# Side-chain edits in a minibinder designed against an ester cyclase

The target was an ester cyclase, represented by a sequence that may be a single domain of the protein.

Target sequence: MGMDATQLAHGLFRVLETGDPALAVEVVGDDFHNREAAVSPKACSLPGPAGVLASGAWMRSAFSDLRFAVLGVAGNDEQIWVRLRMQGRHTGPFVRFRHGSLDQAVPPTGREIDFEQIHVLHLRDGKVVGHEAVRDDVTMLGQLGVFPPAPATGLNMLAWRVTGRSARAAADVTERAAEAAAQVRSR

Starting design, a 66-residue minibinder: SKRLAREVLRLLAELASSGDEEAFKEAMEEIAEVFEKHGDDDENEDEMMEEIIRVLREYLRKRRRQ

Backbone model:
Amino acid sequence: MGMDATQLAHGLFRVLETGDPALAVEVVGDDFHNREAAVSPKACSLPGPAGVLASGAWMRSAFSDLRFAVLGVAGNDEQIWVRLRMQGRHTGPFVRFRHGSLDQAVPPTGREIDFEQIHVLHLRDGKVVGHEAVRDDVTMLGQLGVFPPAPATGLNMLAWRVTGRSARAAADVTERAAEAAAQVRSR
Amino acid sequence: SKRLAREVLRLLAELASSGDEEAFKEAMEEIAEVFEKHGDDDENEDEMMEEIIRVLREYLRKRRRQ
């Protein structure tokens, strides 16, 4: 397997952008653990390529044209740090979870996101086996009109919660993440 | 506008305080449909708010007749 640390980092973000299960298996170790899955659907906490595929499906359910624009890479063959901007258009519901349950759903706003993240990838045997990140989520929520709340966004979020649209969106997003995870078989 | 947002909040509070949970839910369903119909066009926010006001007033009027 000929991927170096930089190629593995770019490969991981390409999996998130595209949902390619073959690339996920090539880049992500079977014992991969994502320390940053607390607000995501349950399947995103699965070990290995399955969790990464689920995480990508979750992000793409909210954001079309999802892209991770890499600004810089530093590190070695055991640990690599990636500075990037996460970009997309908010064309589907953005659902956040807490302890595996619906916390908040933001109805599609059509707004664009473009905000900075730093990711730390742990590498072993030519694969990514661990992930942690620092994300400028305050900027992202501002871009979506969630914080500070725009009146229309707040009202639509209330309407979705009262009508059960939030719960249905959460169920749909959970199913999409699980389906993406199922594209790779456990051993 | 702030004036329209205030009127929406006033009407929402009145409808919520009625205790008629089904009417409130039905009004919220129509409000979600207003947002869905207008999509992502910020230029129409006042038009959306005025439409929402009409929805809420209709549900308040219907409740009084029943």

The site comprised a helical stretch of the target from Pro151 to Arg165, together with the loop around Thr109 and the neighbouring strand residue Arg111. Every structure, and every gain, loss or tie described here, was computed rather than measured. Each candidate was built on the best design so far, termed the working design, and compared with it.

## A32W

Ala32, in the binder's second helix, lay against the target's Arg165. Introduced into the working design, A32W was predicted to impair binding severely. No reliable pose emerged, and a plausible inference was that the indole ring found no room.

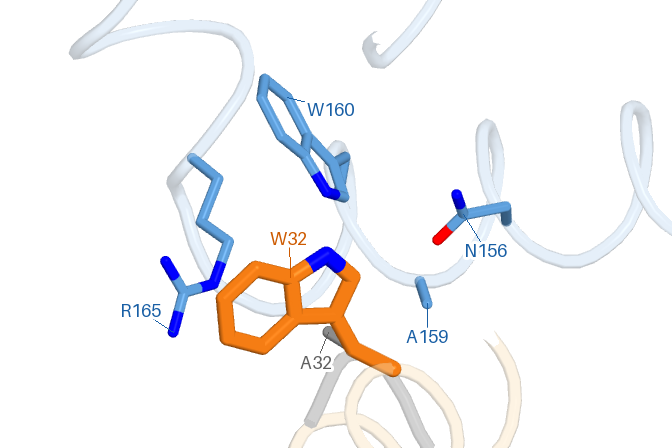
A32W beside target Asn156, Ala159, Trp160 and Arg165, with the old side chain gray, the new one orange and the target's residues blue. Throughout, dashed lines are the polar contacts of just the one model drawn; the text counts only contacts that most of the models share.

## E29Y

On the same helix, Glu29 touched target Thr163 and formed a salt bridge with Arg165. The E29Y variant might well bind less tightly than the working design, according to the prediction. Tyrosine hydrogen-bonded to the Thr163 backbone but lost the salt bridge; either its bulk or the missing charge could have been responsible.

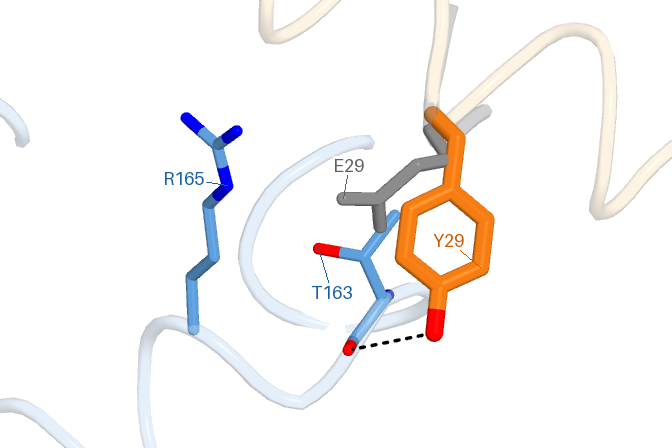
E29Y with target Thr163 and Arg165.

## D40Y

Asp40, in the loop after the second helix, rested against target Thr109 and Gly110. D40Y outperformed the working design in predicted binding and was retained. Tyrosine reached Thr109, Arg111 and Ala152 and hydrogen-bonded to Arg111, probably helping by spanning the target's loop and helix.

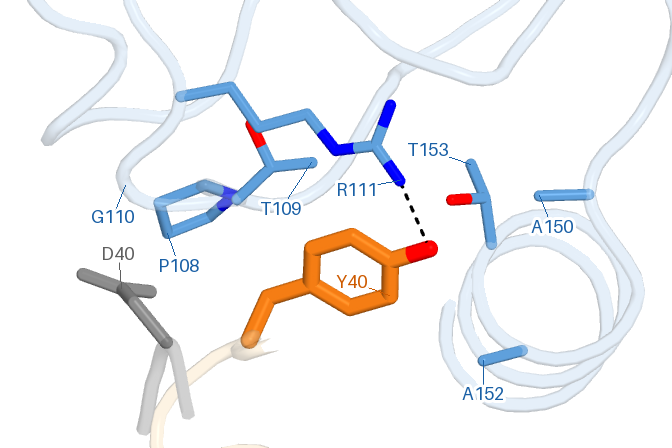
D40Y with target Thr109, Gly110, Arg111 and Ala152.

## I52A

Ile52, in the third helix, contacted target Leu155. With I52A, computed affinity improved, and the edit was carried forward. Alanine only grazed Leu155, and the binder's Phe35 also lost contact with it, so the contacts did not explain the gain.

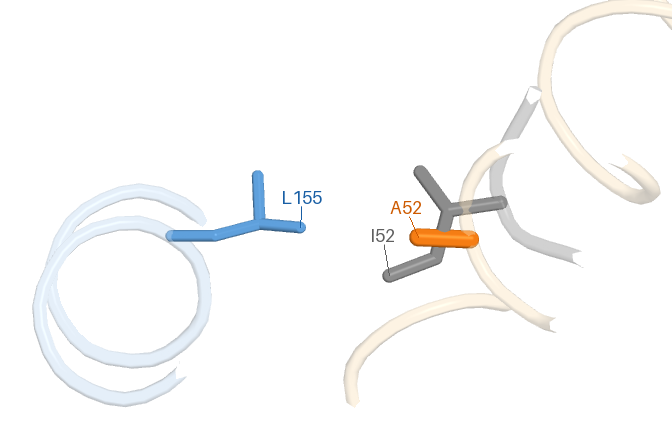
I52A with target Leu155.

## E29T, E45Y and M49W

This candidate replaced Glu29 and two third-helix residues: Glu45, which touched target Ala152 and hydrogen-bonded to its backbone, and Met49, which met Pro151 and Ala152. Together, the edits were predicted to weaken binding greatly. Thr29 and Tyr45 made only glancing contacts, while Trp49 extended to Leu155. The binder's Ala5 and Val8 lost hold of Pro151 and Leu155, suggesting displacement by the larger rings, though no edit was isolated.

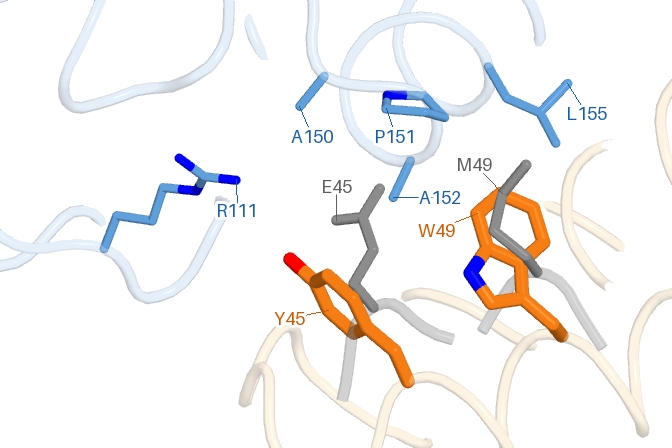
M49W and E45Y with target Arg111, Pro151, Ala152 and Leu155.

## E45D

E45D alone shortened the acidic side chain beside target Ala152. The modelled variant might well bind as tightly as the working design, which stayed unchanged. Aspartate preserved the backbone hydrogen bond and also touched Pro151, so the shorter reach apparently sufficed.

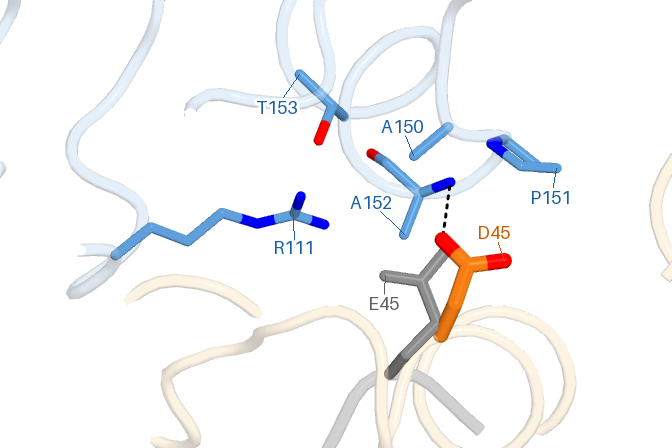
E45D with target Pro151 and Ala152.

## E29A

E29A removed the carboxylate paired with target Arg165. In predicted binding it matched the working design and was not adopted. Alanine scarcely reached Thr163. The salt bridge thus seemed dispensable, making tyrosine's bulk the likelier cause of the earlier loss.

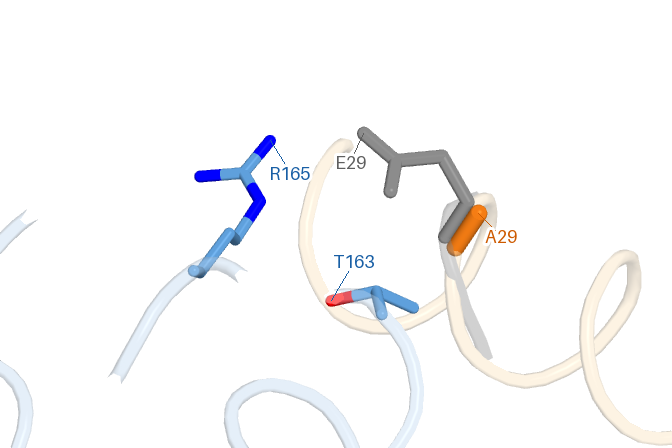
E29A with target Thr163 and Arg165.

## V8M, E29Y and F35L

E29Y was combined with edits to first-helix Val8, which touched target Leu155, and second-helix Phe35, which lay against Ala152 and Asn156. Computed affinity fell sharply. Met8 spread across Pro151, Ala152 and Leu155, Tyr29 met Thr163, and Leu35 retained only Asn156. E29Y had been unfavourable alone, but the share of each edit remained unknown.

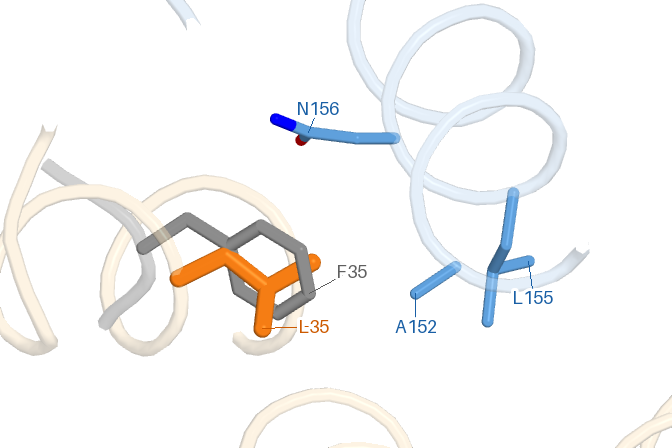
F35L with target Ala152, Leu155 and Asn156.

## F24L

Phe24, in the second helix, leaned on target Val162. Placed in the working design, F24L left predicted binding about the same and was not kept. Leucine made no lasting target contact, implying that the ring contributed little.

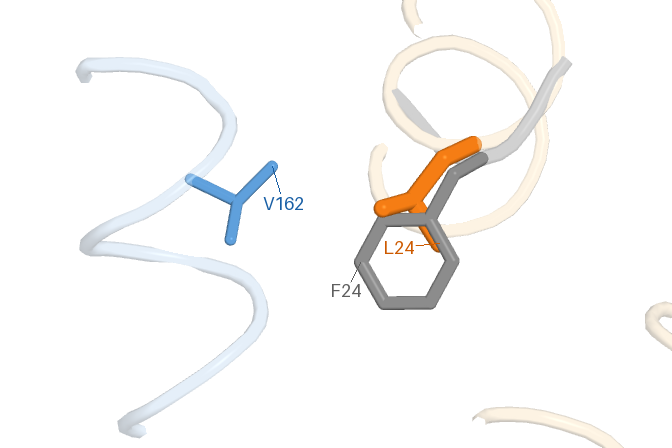
F24L with target Val162.

## V8R, I31W and F35T

The binder's Val8 and second-helix Ile31 both touched target Leu155, while Phe35 met Ala152 and Asn156. The triple variant was expected to bind far less tightly. Arg8 merely brushed Pro151 and Leu155, Trp31 reached Leu155 and Ala159, and Thr35 hydrogen-bonded to Asn156. Added charge, bulk or polarity could each have disturbed this largely nonpolar patch.

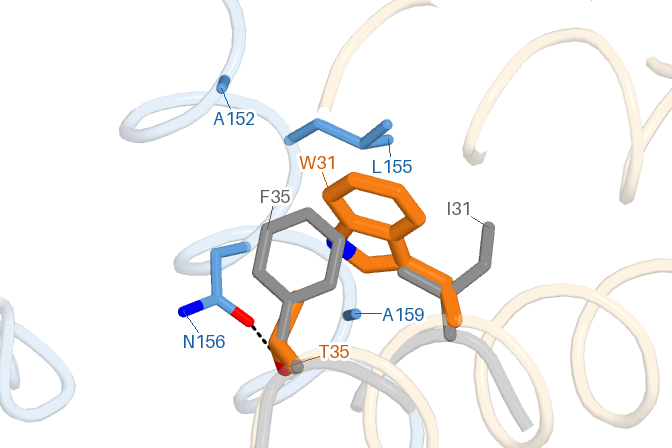
I31W and F35T with target Ala152, Leu155, Asn156 and Ala159.

## Y40M

In the working design, Tyr40 now contacted target Thr109, Ala152 and Thr153, hydrogen-bonding to the last. Y40M equalled that design in the prediction, and tyrosine stayed. Methionine touched Thr109, Ala152 and Asn156 without those hydrogen bonds, suggesting that reach mattered more than the hydroxyl group.

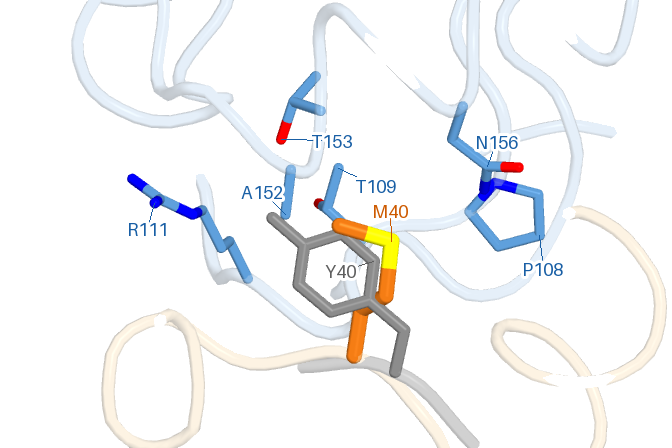
Y40M with target Thr109, Ala152, Thr153 and Asn156.

## M49F

The binder's Met49 adjoined target Pro151 and Ala152. With M49F, modelled affinity worsened. Phenylalanine kept these contacts and added Leu155, so lost contact was no explanation. A rigid ring may have fitted less well than flexible methionine, consistent with the candidate containing Trp49.

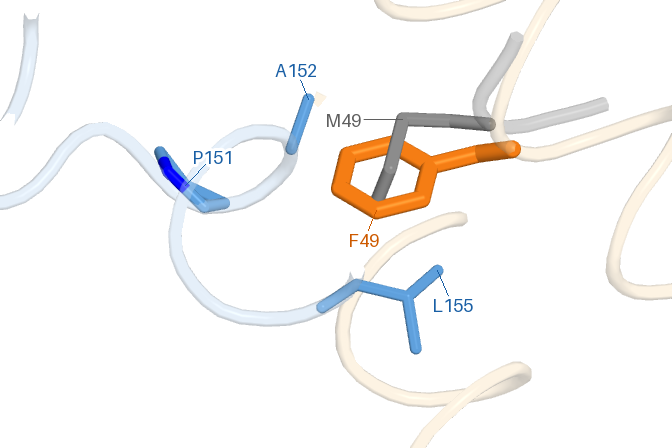
M49F with target Pro151, Ala152 and Leu155.

## A32S, F35V and E45D

These edits altered Ala32 beside target Arg165, Phe35 against Ala152 and Asn156, and Glu45 at Ala152. Jointly they were predicted to strengthen binding, and all were carried forward. Ser32 hydrogen-bonded to Asn156, Val35 contacted Ala152, Leu155 and Asn156, and Asp45 touched Pro151. The binder's Glu36 gained hydrogen bonds to Asn156 and Trp160, and the Tyr40 backbone bonded to Arg111. The smaller valine may have let the helix settle differently, although it was not isolated.

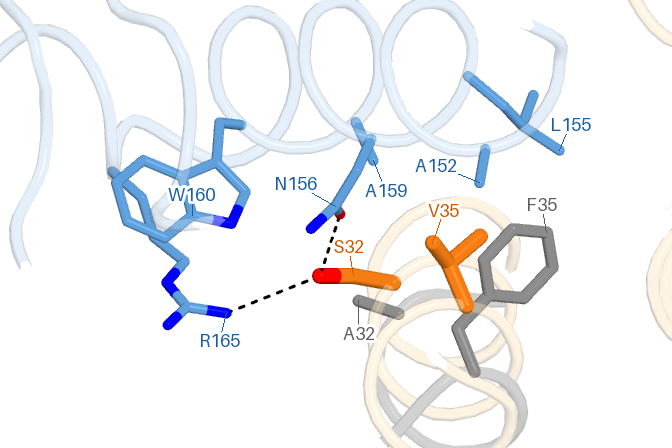
F35V and A32S with target Ala152, Leu155, Asn156 and Trp160, the old binder laid onto the new pose.

## S32A

S32A removed the hydroxyl that hydrogen-bonded to target Asn156. The variant might well bind just as tightly, by the computed comparison, and serine remained. Alanine skimmed Asn156, Ala159 and Arg165, while the binder's Glu29 regained its salt bridge. Given the tryptophan result, smallness seemed to matter more here than hydrogen bonding.

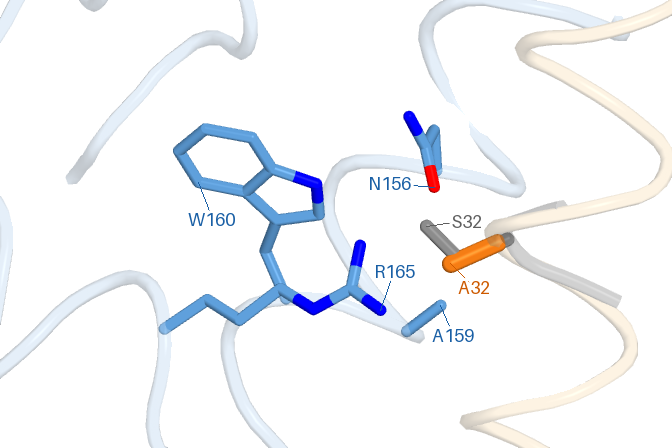
S32A with target Asn156, Ala159 and Arg165.

## Y40L

Tyr40 at this stage touched target Thr109, Ala152 and Thr153, with hydrogen bonds to Arg111 and Asn156. Y40L underperformed the working design in predicted binding. Leucine met only Thr109 and Gly110, as aspartate had. Unlike tyrosine and methionine, it was apparently too short to reach the target's helix.

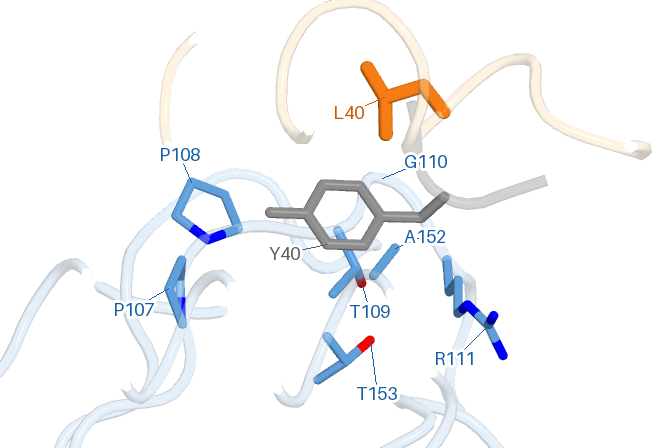
Y40L with target Thr109, Gly110, Arg111 and Ala152.

## F24Q, K25E and D45A

The binder's Phe24, Lys25 and Asp45 contacted target Val162, Thr163 and Pro151, respectively. When all were replaced, computed affinity dropped steeply. Glu25 and Ala45 had no stable target contact, and Gln24 moved to Pro151 and Leu155, far along the target's helix. This suggested a shifted pose, attributable to no single edit.

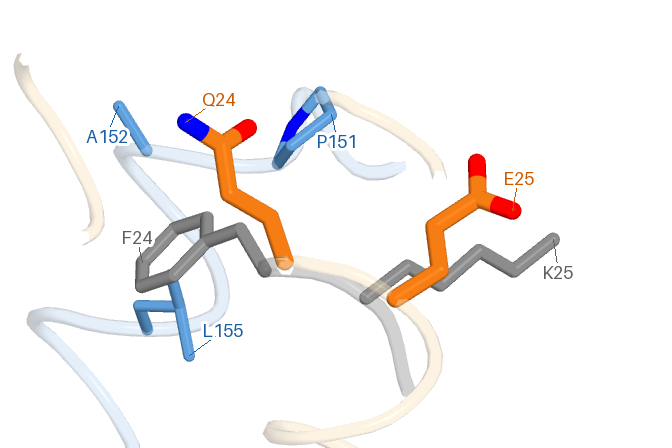
F24Q and K25E with target Pro151, Ala152 and Leu155, the old binder laid onto the new pose.

## I31F

The binder's Ile31 sat against target Leu155. In the working design, I31F was predicted to impair binding greatly. Phenylalanine reached Leu155 and Ala159, but the binder's Val35 lost contact with Leu155. The ring probably crowded this patch, as Trp31 may have done earlier.

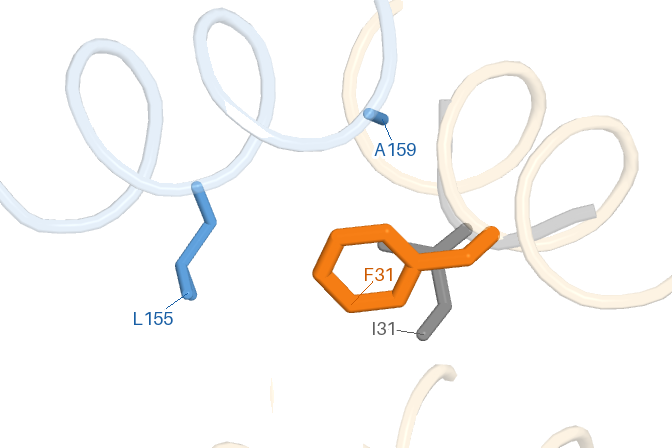
I31F with target Leu155 and Ala159.

## V8A

The binder's Val8 also bordered target Leu155. The V8A variant was expected to bind about as tightly as the working design and was not adopted. Alanine made no persistent contact, so this position appeared peripheral.

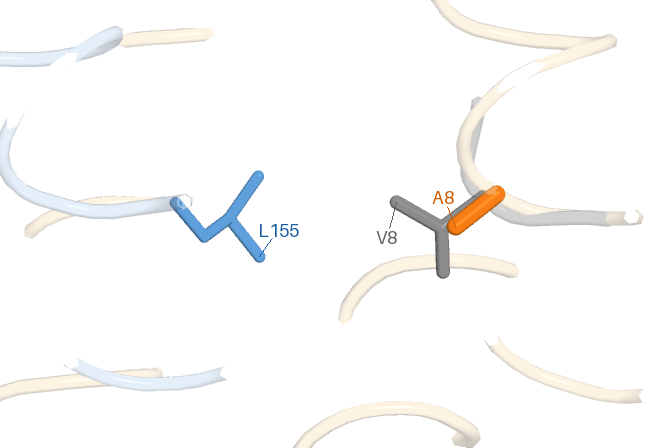
V8A with target Leu155.

## The resulting design

The best design carried A32S, F35V, D40Y, E45D and I52A. It was predicted to bind far better than the starting design, with a confidently modelled interface.

Final sequence: SKRLAREVLRLLAELASSGDEEAFKEAMEEISEVVEKHGYDDENDDEMMEEAIRVLREYLRKRRRQ

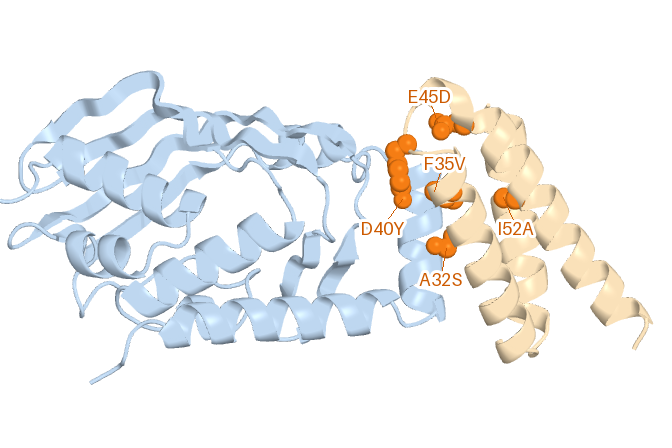
The final complex, with the target pale blue, the binder pale orange and side chains differing from the start as orange spheres.

## What the target asked of a binder

The predictions favoured compact nonpolar side chains along the target's helix. Binder Met28, never varied, covered Leu158, Ala159 and Val162, while Ile31 and Val35 met Leu155 and Met49 met Pro151. Position 32 suited a small residue, serine or alanine, and alanine surpassed isoleucine at 52. Position 40 called for a long side chain, tyrosine or methionine, spanning Thr109 and Ala152.

Polar contacts completed the modelled interface, with binder Glu36 engaging Asn156, Trp160 and Arg165, and Asp42 pairing with Arg111, though neither was edited. Either acidic residue served at 45, and positions 8, 24 and 29 individually tolerated smaller side chains. The predictions disfavoured aromatic rings at 29, 31, 32 and 49, even where they added contacts, and the shorter aspartate or leucine at 40.